# Tuning a minibinder against a TfoX N-terminal domain

The site on this target, a bacterial TfoX N-terminal domain-containing protein, mixes methionines and aromatic rings with many lysines and arginines. The chemical problem is to cover greasy surface without stranding charges or backbone groups that would otherwise bond to water.

Target sequence: MKKWKPAPREAVAAFEAAISGLAGAEPRKMFGYSCVFAKGNMFAGLHEAGMVLRLPDEERAEFLGLKGSGQFEPMPGRVMREYVVVPKVLLNAPEKLRAWVEKSLAYVSSLPTKPKKGPSGSKRSKSAKK

Starting binder, 85 residues: SREERARALVREVDDSTDFVGDPRSPYSFRRQVRYIRWLLREADELLREVPDHPELRRRLRRARRILRRWLRIAEAALAEEEAAQ

In silico complex, binder last:
Amino acid sequence: MKKWKPAPREAVAAFEAAISGLAGAEPRKMFGYSCVFAKGNMFAGLHEAGMVLRLPDEERAEFLGLKGSGQFEPMPGRVMREYVVVPKVLLNAPEKLRAWVEKSLAYVSSLPTKPKKGPSGSKRSKSAKK
Amino acid sequence: SREERARALVREVDDSTDFVGDPRSPYSFRRQVRYIRWLLREADELLREVPDHPELRRRLRRARRILRRWLRIAEAALAEEEAAQ
């Protein structure tokens, strides 16, 4: 049975601690990775690259000033603009990480509450390839 | 428990729909294919071994049907990506 690549263990531990007891957070699992949503919008999650957060422009610019942080680019040429990769210094700083996670939650909670239900309600027709 | 595993599988299928076969997804098509195949094996095992629970079994069968559809989508996306290499 083929294995899939797990998220780094320290990122898993930091993510679980950061979302523990976080009101409004809805845990989900996507392709084997734990993620968290609010009002139908993902705001944090795990990936093979580590832990990622969704942030608005000003908070993202501040976050990217942290040593070792980076914009999330899961594949070459596939930049997810609102997402950043959590650097090791924050994985080792649970109170600071929790504060950033709370900012991500506040951001997506301020967005319109619209259901993003599954297969029939595609934002795009999934026809755009190449 | 097997019941807990079955409920988790159904929830994951319900939650994952937005990203299957999407080139904007953070999850590679190869990971999607591998994980969906693993979930299908899990679903088949759970259907044989979950306690007699009609509602949960019905949801599990629906999830399996969705996973089969997703597998075709993800495999097509992977094949297209590899052909463009």
């Amino acid at each position: 049975m083929k294995k899939w690549k797990p998220a780094p263990r320290e990122a898993v531990a930091a993510f679980e601690a950061a979302i523990s007891g976080l009101a409004g957070a809805e845990p989900r699992k996507m392709f084997g990775y734990s993620c968290v949503f609010a009002k139908g919008n993902m705001f944090a999650g795990l990936h093979e690259a580590g832990m990622v957060l969704r942030l608005p422009d000003e908070e993202r610019a501040e976050f990217l000033g942290l040593k070792g942080s980076g914009q999330f680019e899961p594949m070459p040429g596939r930049v997810m603009r609102e997402y950043v990769v959590v650097p090791k210094v924050l994985l080792n700083a649970p109170e600071k990480l929790r504060a950033w996670v709370e900012k991500s939650l506040a951001y997506v909670s301020s967005l319109p509450t619209k259901p993003k239900k599954g297969p029939s309600g595609s934002k795009r027709s999934k026809s755009a390839k190449k | 428990s097997r019941e807990e595993r079955a409920r988790a599988l159904v929830r994951e299928v319900d939650d994952s729909t937005d990203f299957v076969g999407d080139p904007r997804s953070p999850y590679s098509f190869r990971r999607q294919v591998r994980y969906i195949r693993w979930l299908l094996r899990e679903a088949d095992e759970l259907l044989r071994e979950v306690p007699d629970h009609p509602e949960l079994r019905r949801r599990l069968r629906r999830a399996r049907r969705i996973l089969r559809r997703w597998l075709r989508i993800a495999e097509a996306a992977l094949a297209e990506e590899e052909a463009a290499q």

All structures and outcomes here come from computational prediction, and none has been tested experimentally. Each trial changes the parent sequence, meaning the best design so far, and is compared with it.

## The first helix and the loop beyond it

Trial 1 changes V to F at position 20, in the binder's loop. The starting design has no reliable docked position, so V20 has no assignable contacts. Predicted binding is weaker, and the change is dropped. The variant also fails to dock convincingly, leaving no structural explanation.

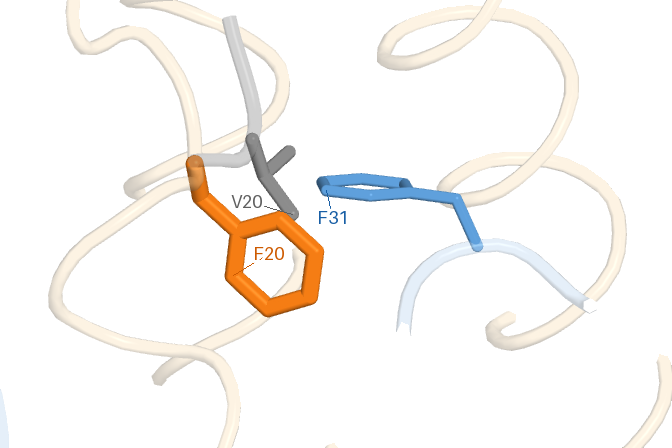
V to F at position 20 beside target F31, with the old side chain gray, the new one orange and target residues blue. Dashes in these pictures mark polar contacts in a single prediction; the discussion ignores those that don't recur across predictions.

Trial 2 changes S to N at position 16, in the first helix, and R to P at position 72, in the third. Neither old residue has known contacts. The modelled interaction gets much stronger, and this becomes the parent sequence. A well-defined complex appears, with N16 hydrogen-bonding to the backbone of target K29 and F31 and resting against M30 and F31. P72 makes no lasting contact. An amide can both donate and accept hydrogen bonds, so N16 plausibly anchors the helix, though an indirect effect of the proline cannot be excluded.

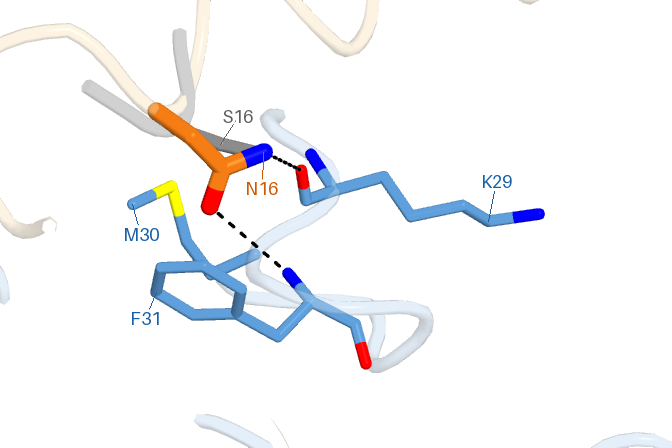
S to N at position 16, with target K29, M30 and F31.

Trial 3 changes E to F at position 12 and D to V at position 14. E12 lies against target K29, and the backbone of D14 hydrogen-bonds to target K116. Computed binding goes down sharply, so both changes are discarded. The binder no longer settles in one place. Removing acids beside lysines may cost electrostatic attraction, but either change could be responsible.

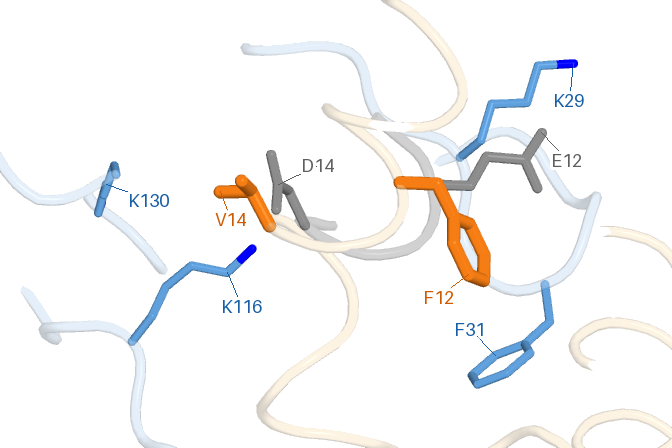
E to F at position 12 and D to V at position 14, with target K29, F31 and K116.

Trial 4 changes D to N at position 15 and T to L at position 17. D15 leans on target R28 and hydrogen-bonds to the K29 backbone, while T17 touches target K117 and G118. The variant scores far below the parent sequence and is set aside. Its placement is uncertain. Asparagine keeps aspartate's shape without the charge, and leucine is bulkier and greasier than threonine; either might disturb this polar edge.

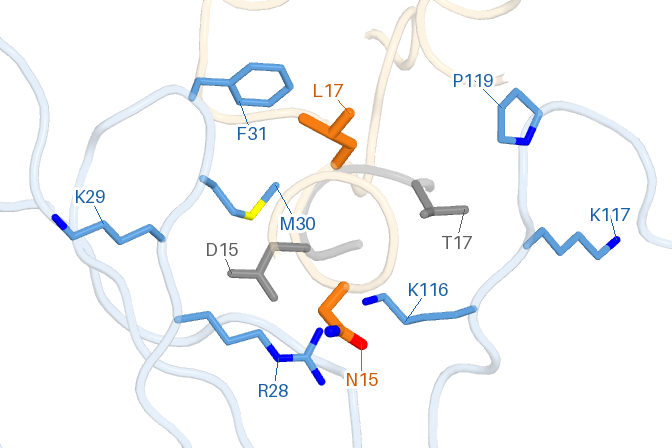
D to N at position 15 and T to L at position 17, with target R28, K29 and K117.

Trial 5 changes V to I at position 20 and R to E at position 69. V20 sits against target F31, and R69, in the third helix, grazes target S120. Predicted binding is essentially unchanged, and the parent sequence stays. I20 still meets F31, and E69 has no persistent partner. The extra carbon and the peripheral charge reversal both appear tolerated.

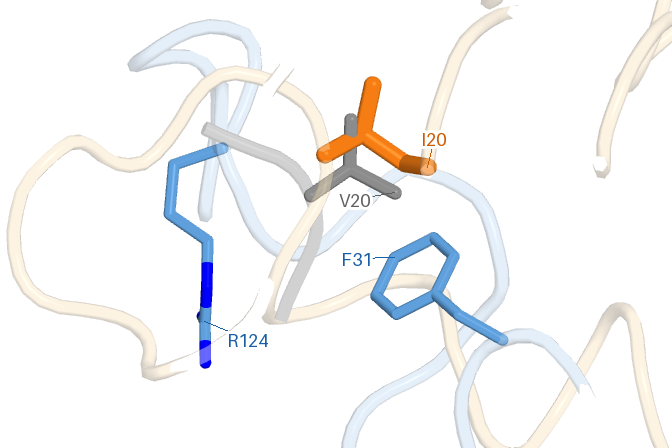
V to I at position 20, with target F31 and R124.

## The central loop and the flanking helices

Trial 6 changes Y to R at position 27, where the binder's ring nestles among target M30, F31, Y33 and H47. This is predicted to destabilize the complex greatly and is not kept. No dependable binding mode remains. A flexible, charged side chain probably makes a poor substitute for a flat ring in this largely nonpolar pocket.

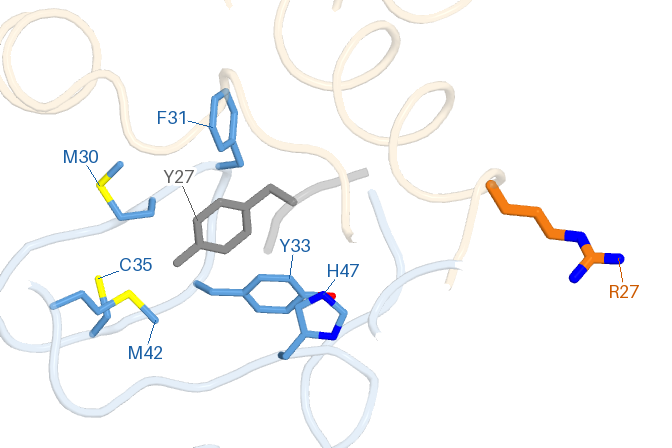
Y to R at position 27, overlaid on the parent's pose, with target M30, F31, Y33 and H47.

Trial 7 changes R to N at position 34, in the second helix, where the arginine only brushes target W4. Computed binding holds about level, so R34 stays. N34 skims target K3 instead, and binder P26 picks up target P74. Position 34 seems too marginal for this swap to matter.

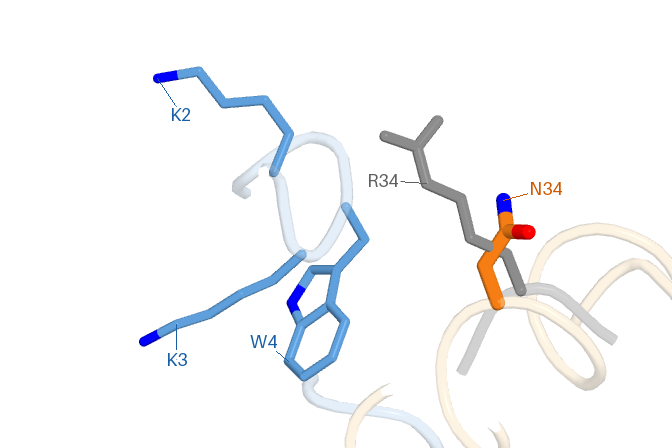
R to N at position 34, with target K2, K3 and W4.

Trial 8 changes D to L at position 15 and Y to F at position 27. D15 contacts target R28 and the K29 backbone, and Y27 fills the pocket beside target Y33 and H47. The modelled interaction gets much weaker, and the pair is rejected. Docking becomes unreliable. Leucine cannot make aspartate's side-chain hydrogen bond, which may be explanation enough, so the value of the tyrosine hydroxyl remains open.

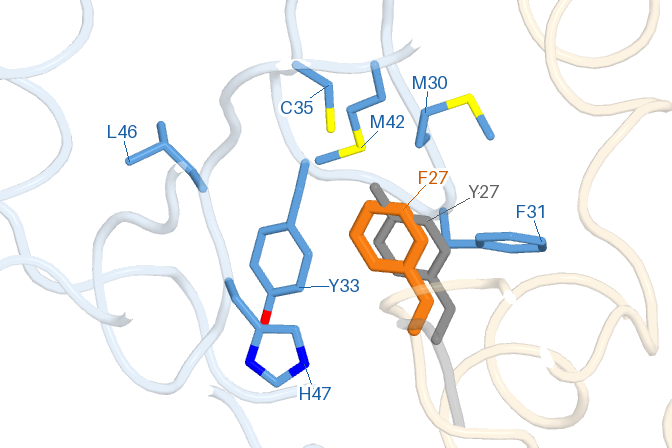
Y to F at position 27, with target M30, F31, Y33 and H47.

Trial 9 changes P to K at position 26. This loop proline presses against target M42 and F72, and its backbone hydrogen-bonds to target H47. Predicted binding is far weaker, and the proline stays. The variant has no settled position. Lysine likely loosens the loop while bringing a charge to a hydrophobic patch.

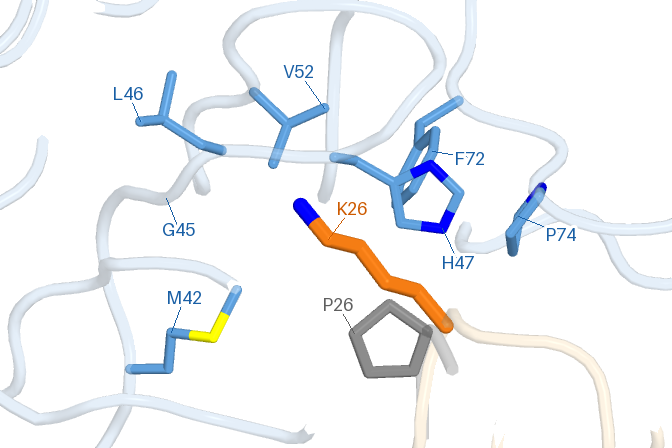
P to K at position 26, overlaid on the parent's pose, with target M42, H47 and F72.

Trial 10 changes D to F at position 18 and E to I at position 81. D18 lies along target K116 and K117 and hydrogen-bonds to the K117 backbone; E81, in the third helix, forms a salt bridge with target R78. Computed binding goes down steeply, and neither change survives. The model cannot place the binder with confidence. Hydrophobic replacements supply neither the hydrogen bond nor the ion pair, though their separate costs are unknown.

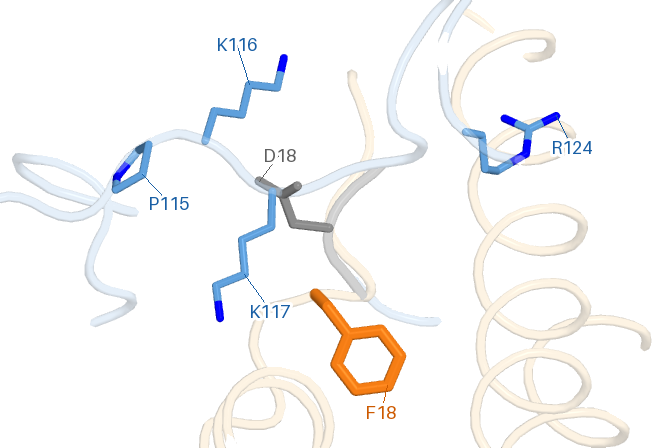
D to F at position 18, with target P115, K116 and K117.

Trial 11 changes T to K at position 17, which rests on target K117 and G118. The result scores below the parent sequence, so threonine is retained. K17 finds no stable contact, although binder Y27 gains a hydrogen bond to the backbone of target L46. A long, positive side chain probably fits this lysine-rich stretch less well than a compact, neutral one.

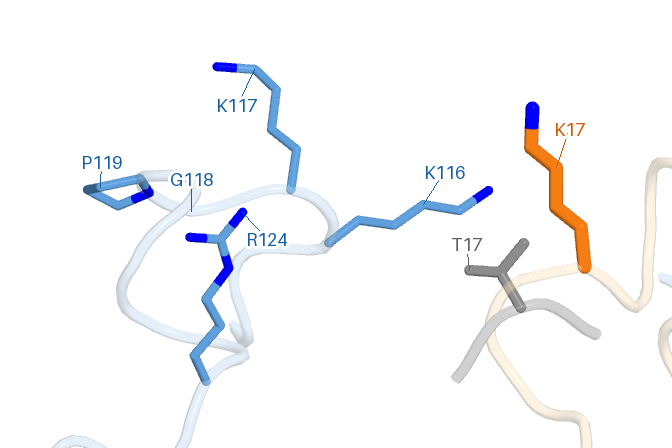
T to K at position 17, with target K116, K117, G118 and P119.

Trial 12 changes Y to L at position 35, in the second helix, where the ring covers target W4, F31 and G32. The change is predicted to destabilize the complex severely and is abandoned. A clear docked arrangement is lost. Hydrophobicity alone seems insufficient, perhaps because leucine lacks the reach and flat face of tyrosine.

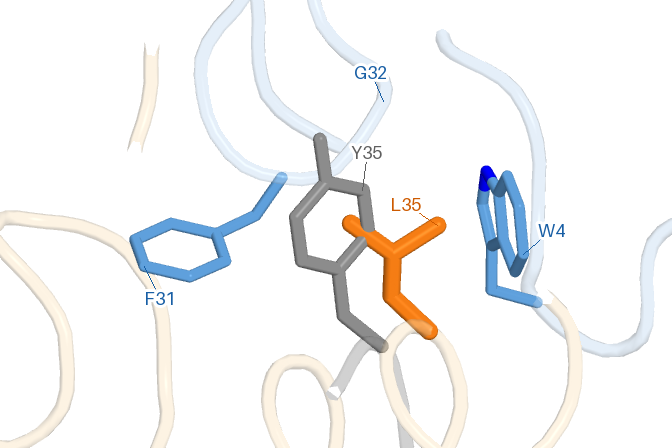
Y to L at position 35, with target W4, F31 and G32.

## Around the target's R78 and F31

Trial 13 changes F to Y at position 19 and P to R at position 23, both in the loop. F19 contacts target M30, F31 and F37, and the P23 backbone hydrogen-bonds to target R78. Predicted binding is stronger, making this the new parent sequence. Y19 keeps the same partners, and R23 keeps the backbone bond despite placing its positive charge near R78. Elsewhere, binder D18 gains a hydrogen bond to the backbone of target G118, and binder R41 reaches target M1. The loop may have settled more favorably, but neither change can be credited alone.

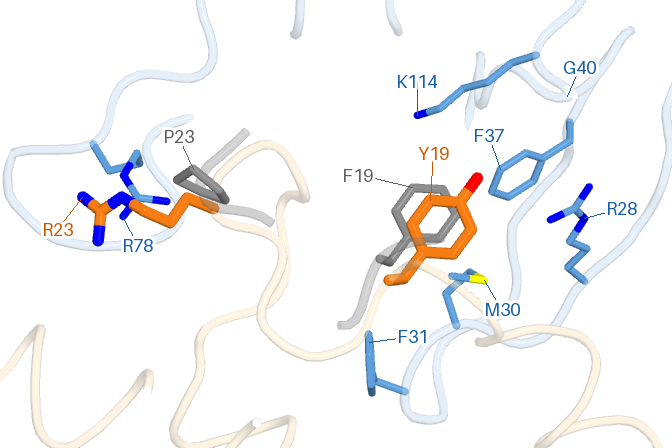
F to Y at position 19 and P to R at position 23, with target M30, F31, F37 and R78.

Trial 14 changes R to K at position 23, whose backbone bonds to target R78 while the like charges sit close together. The modelled interaction stays much the same, and R23 remains. K23 hardly meets R78, binder D15 gains a salt bridge with target K116, and binder P26 leaves target M42. These gains and losses may simply cancel.

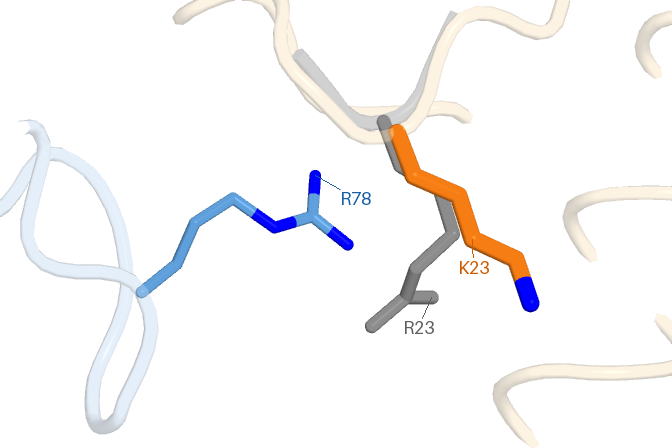
R to K at position 23, with target R78.

Trial 15 changes D to Y at position 15 and E to V at position 81. D15 engages target R28 and the K29 backbone, and E81 pairs with target R78. Computed binding goes down a long way, so both acids are kept. No trustworthy complex emerges. Every replacement of D15 has now accompanied a large predicted loss, suggesting that its carboxylate matters, although each came with a second change.

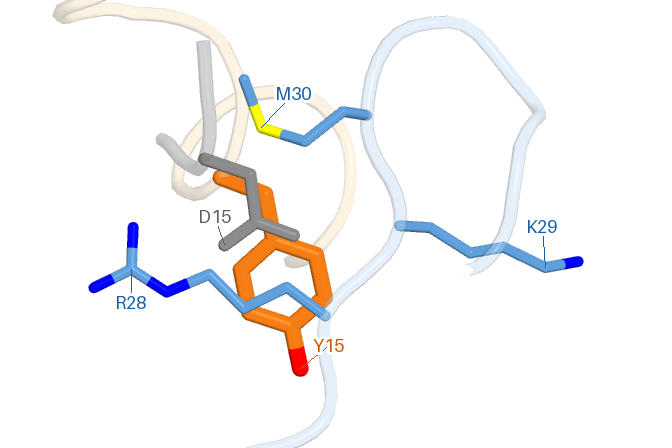
D to Y at position 15, with target R28, K29 and M30.

Trial 16 changes S to G at position 25, a loop residue in faint contact with target R78 and M80. This is predicted to stabilize the complex, and the variant becomes the parent sequence. The G25 backbone hydrogen-bonds to R78, and binder P26 trades target M42 for P74. Binder Y19 loses target F37, while binder R24 no longer sits near the like charge of target K114. Glycine's conformational freedom probably lets the loop turn its backbone toward R78.

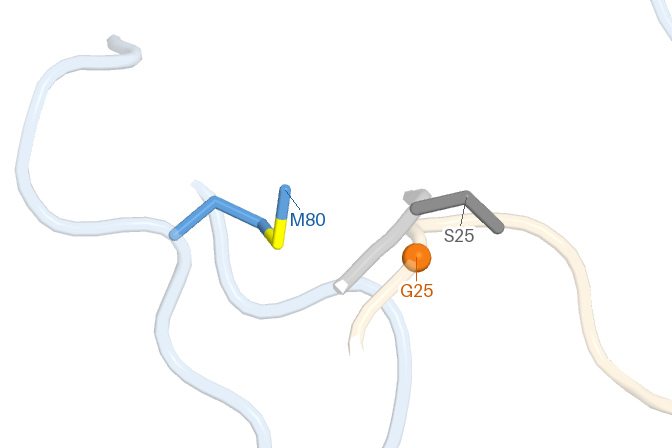
S to G at position 25, with target M80.

Trial 17 changes Y to I at position 35 and I to Y at position 73. Y35 spans target W4, F31 and G32, whereas I73, in the third helix, has no regular target contact. The variant scores far below the parent sequence and is discarded. The binder shifts: I35 keeps W4 and F31 but loses G32, and binder Y27 loses target H47. New contacts, from binder E12 to the G32 backbone and from Y19 to target F37, do not compensate. Y73 stays off the interface. Given the leucine result, the missing ring at position 35 is the likelier cause, though Y73 could affect the fold.

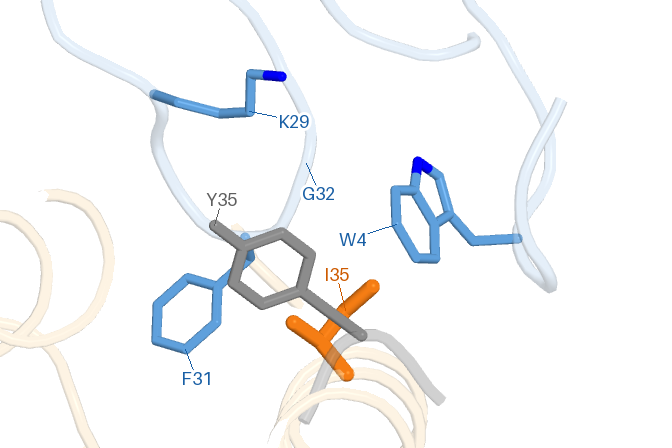
Y to I at position 35, with target W4, F31 and G32.

## The whole interface

The best design comes from trial 16. It carries N16, Y19, R23, G25 and P72, docks with confidence and has far stronger predicted binding than the start.

Final sequence: SREERARALVREVDDNTDYVGDRRGPYSFRRQVRYIRWLLREADELLREVPDHPELRRRLRRARRILRRWLPIAEAALAEEEAAQ

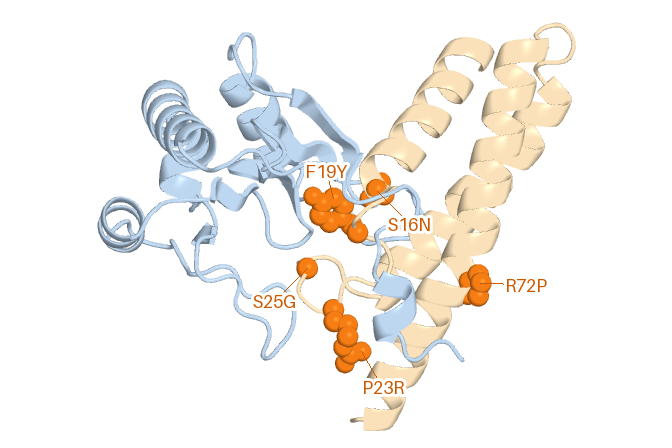
The final complex, with the target pale blue, the binder pale orange and side chains that differ from the start as orange spheres.

The predictions favor an aromatic center built around target F31. The clearest evidence supports tyrosine rings at binder positions 27 and 35, with a rigid, nonpolar proline at 26 beside target F72, P74 and M80. Binder Y19, V20, R31, Q32 and W38 extend the coverage across target M30, F31, Y33 and W4.

Around this center, the predictions favor short polar side chains that reach the target's backbone: asparagine at binder position 16 and aspartate at 15 and 18. Binder D14 and E81 supply acids for target K116 and R78. Support for all of these comes from paired changes, so it is less certain. Single changes favor compact threonine at 17 and glycine at 25, while positions 20, 23, 34 and 69 allow some latitude.

The predictions argue against positive side chains at binder positions 17, 26 and 27, against aliphatic replacements for Y35, and against exchanging the acids that face the target's lysines and arginines for hydrophobic residues.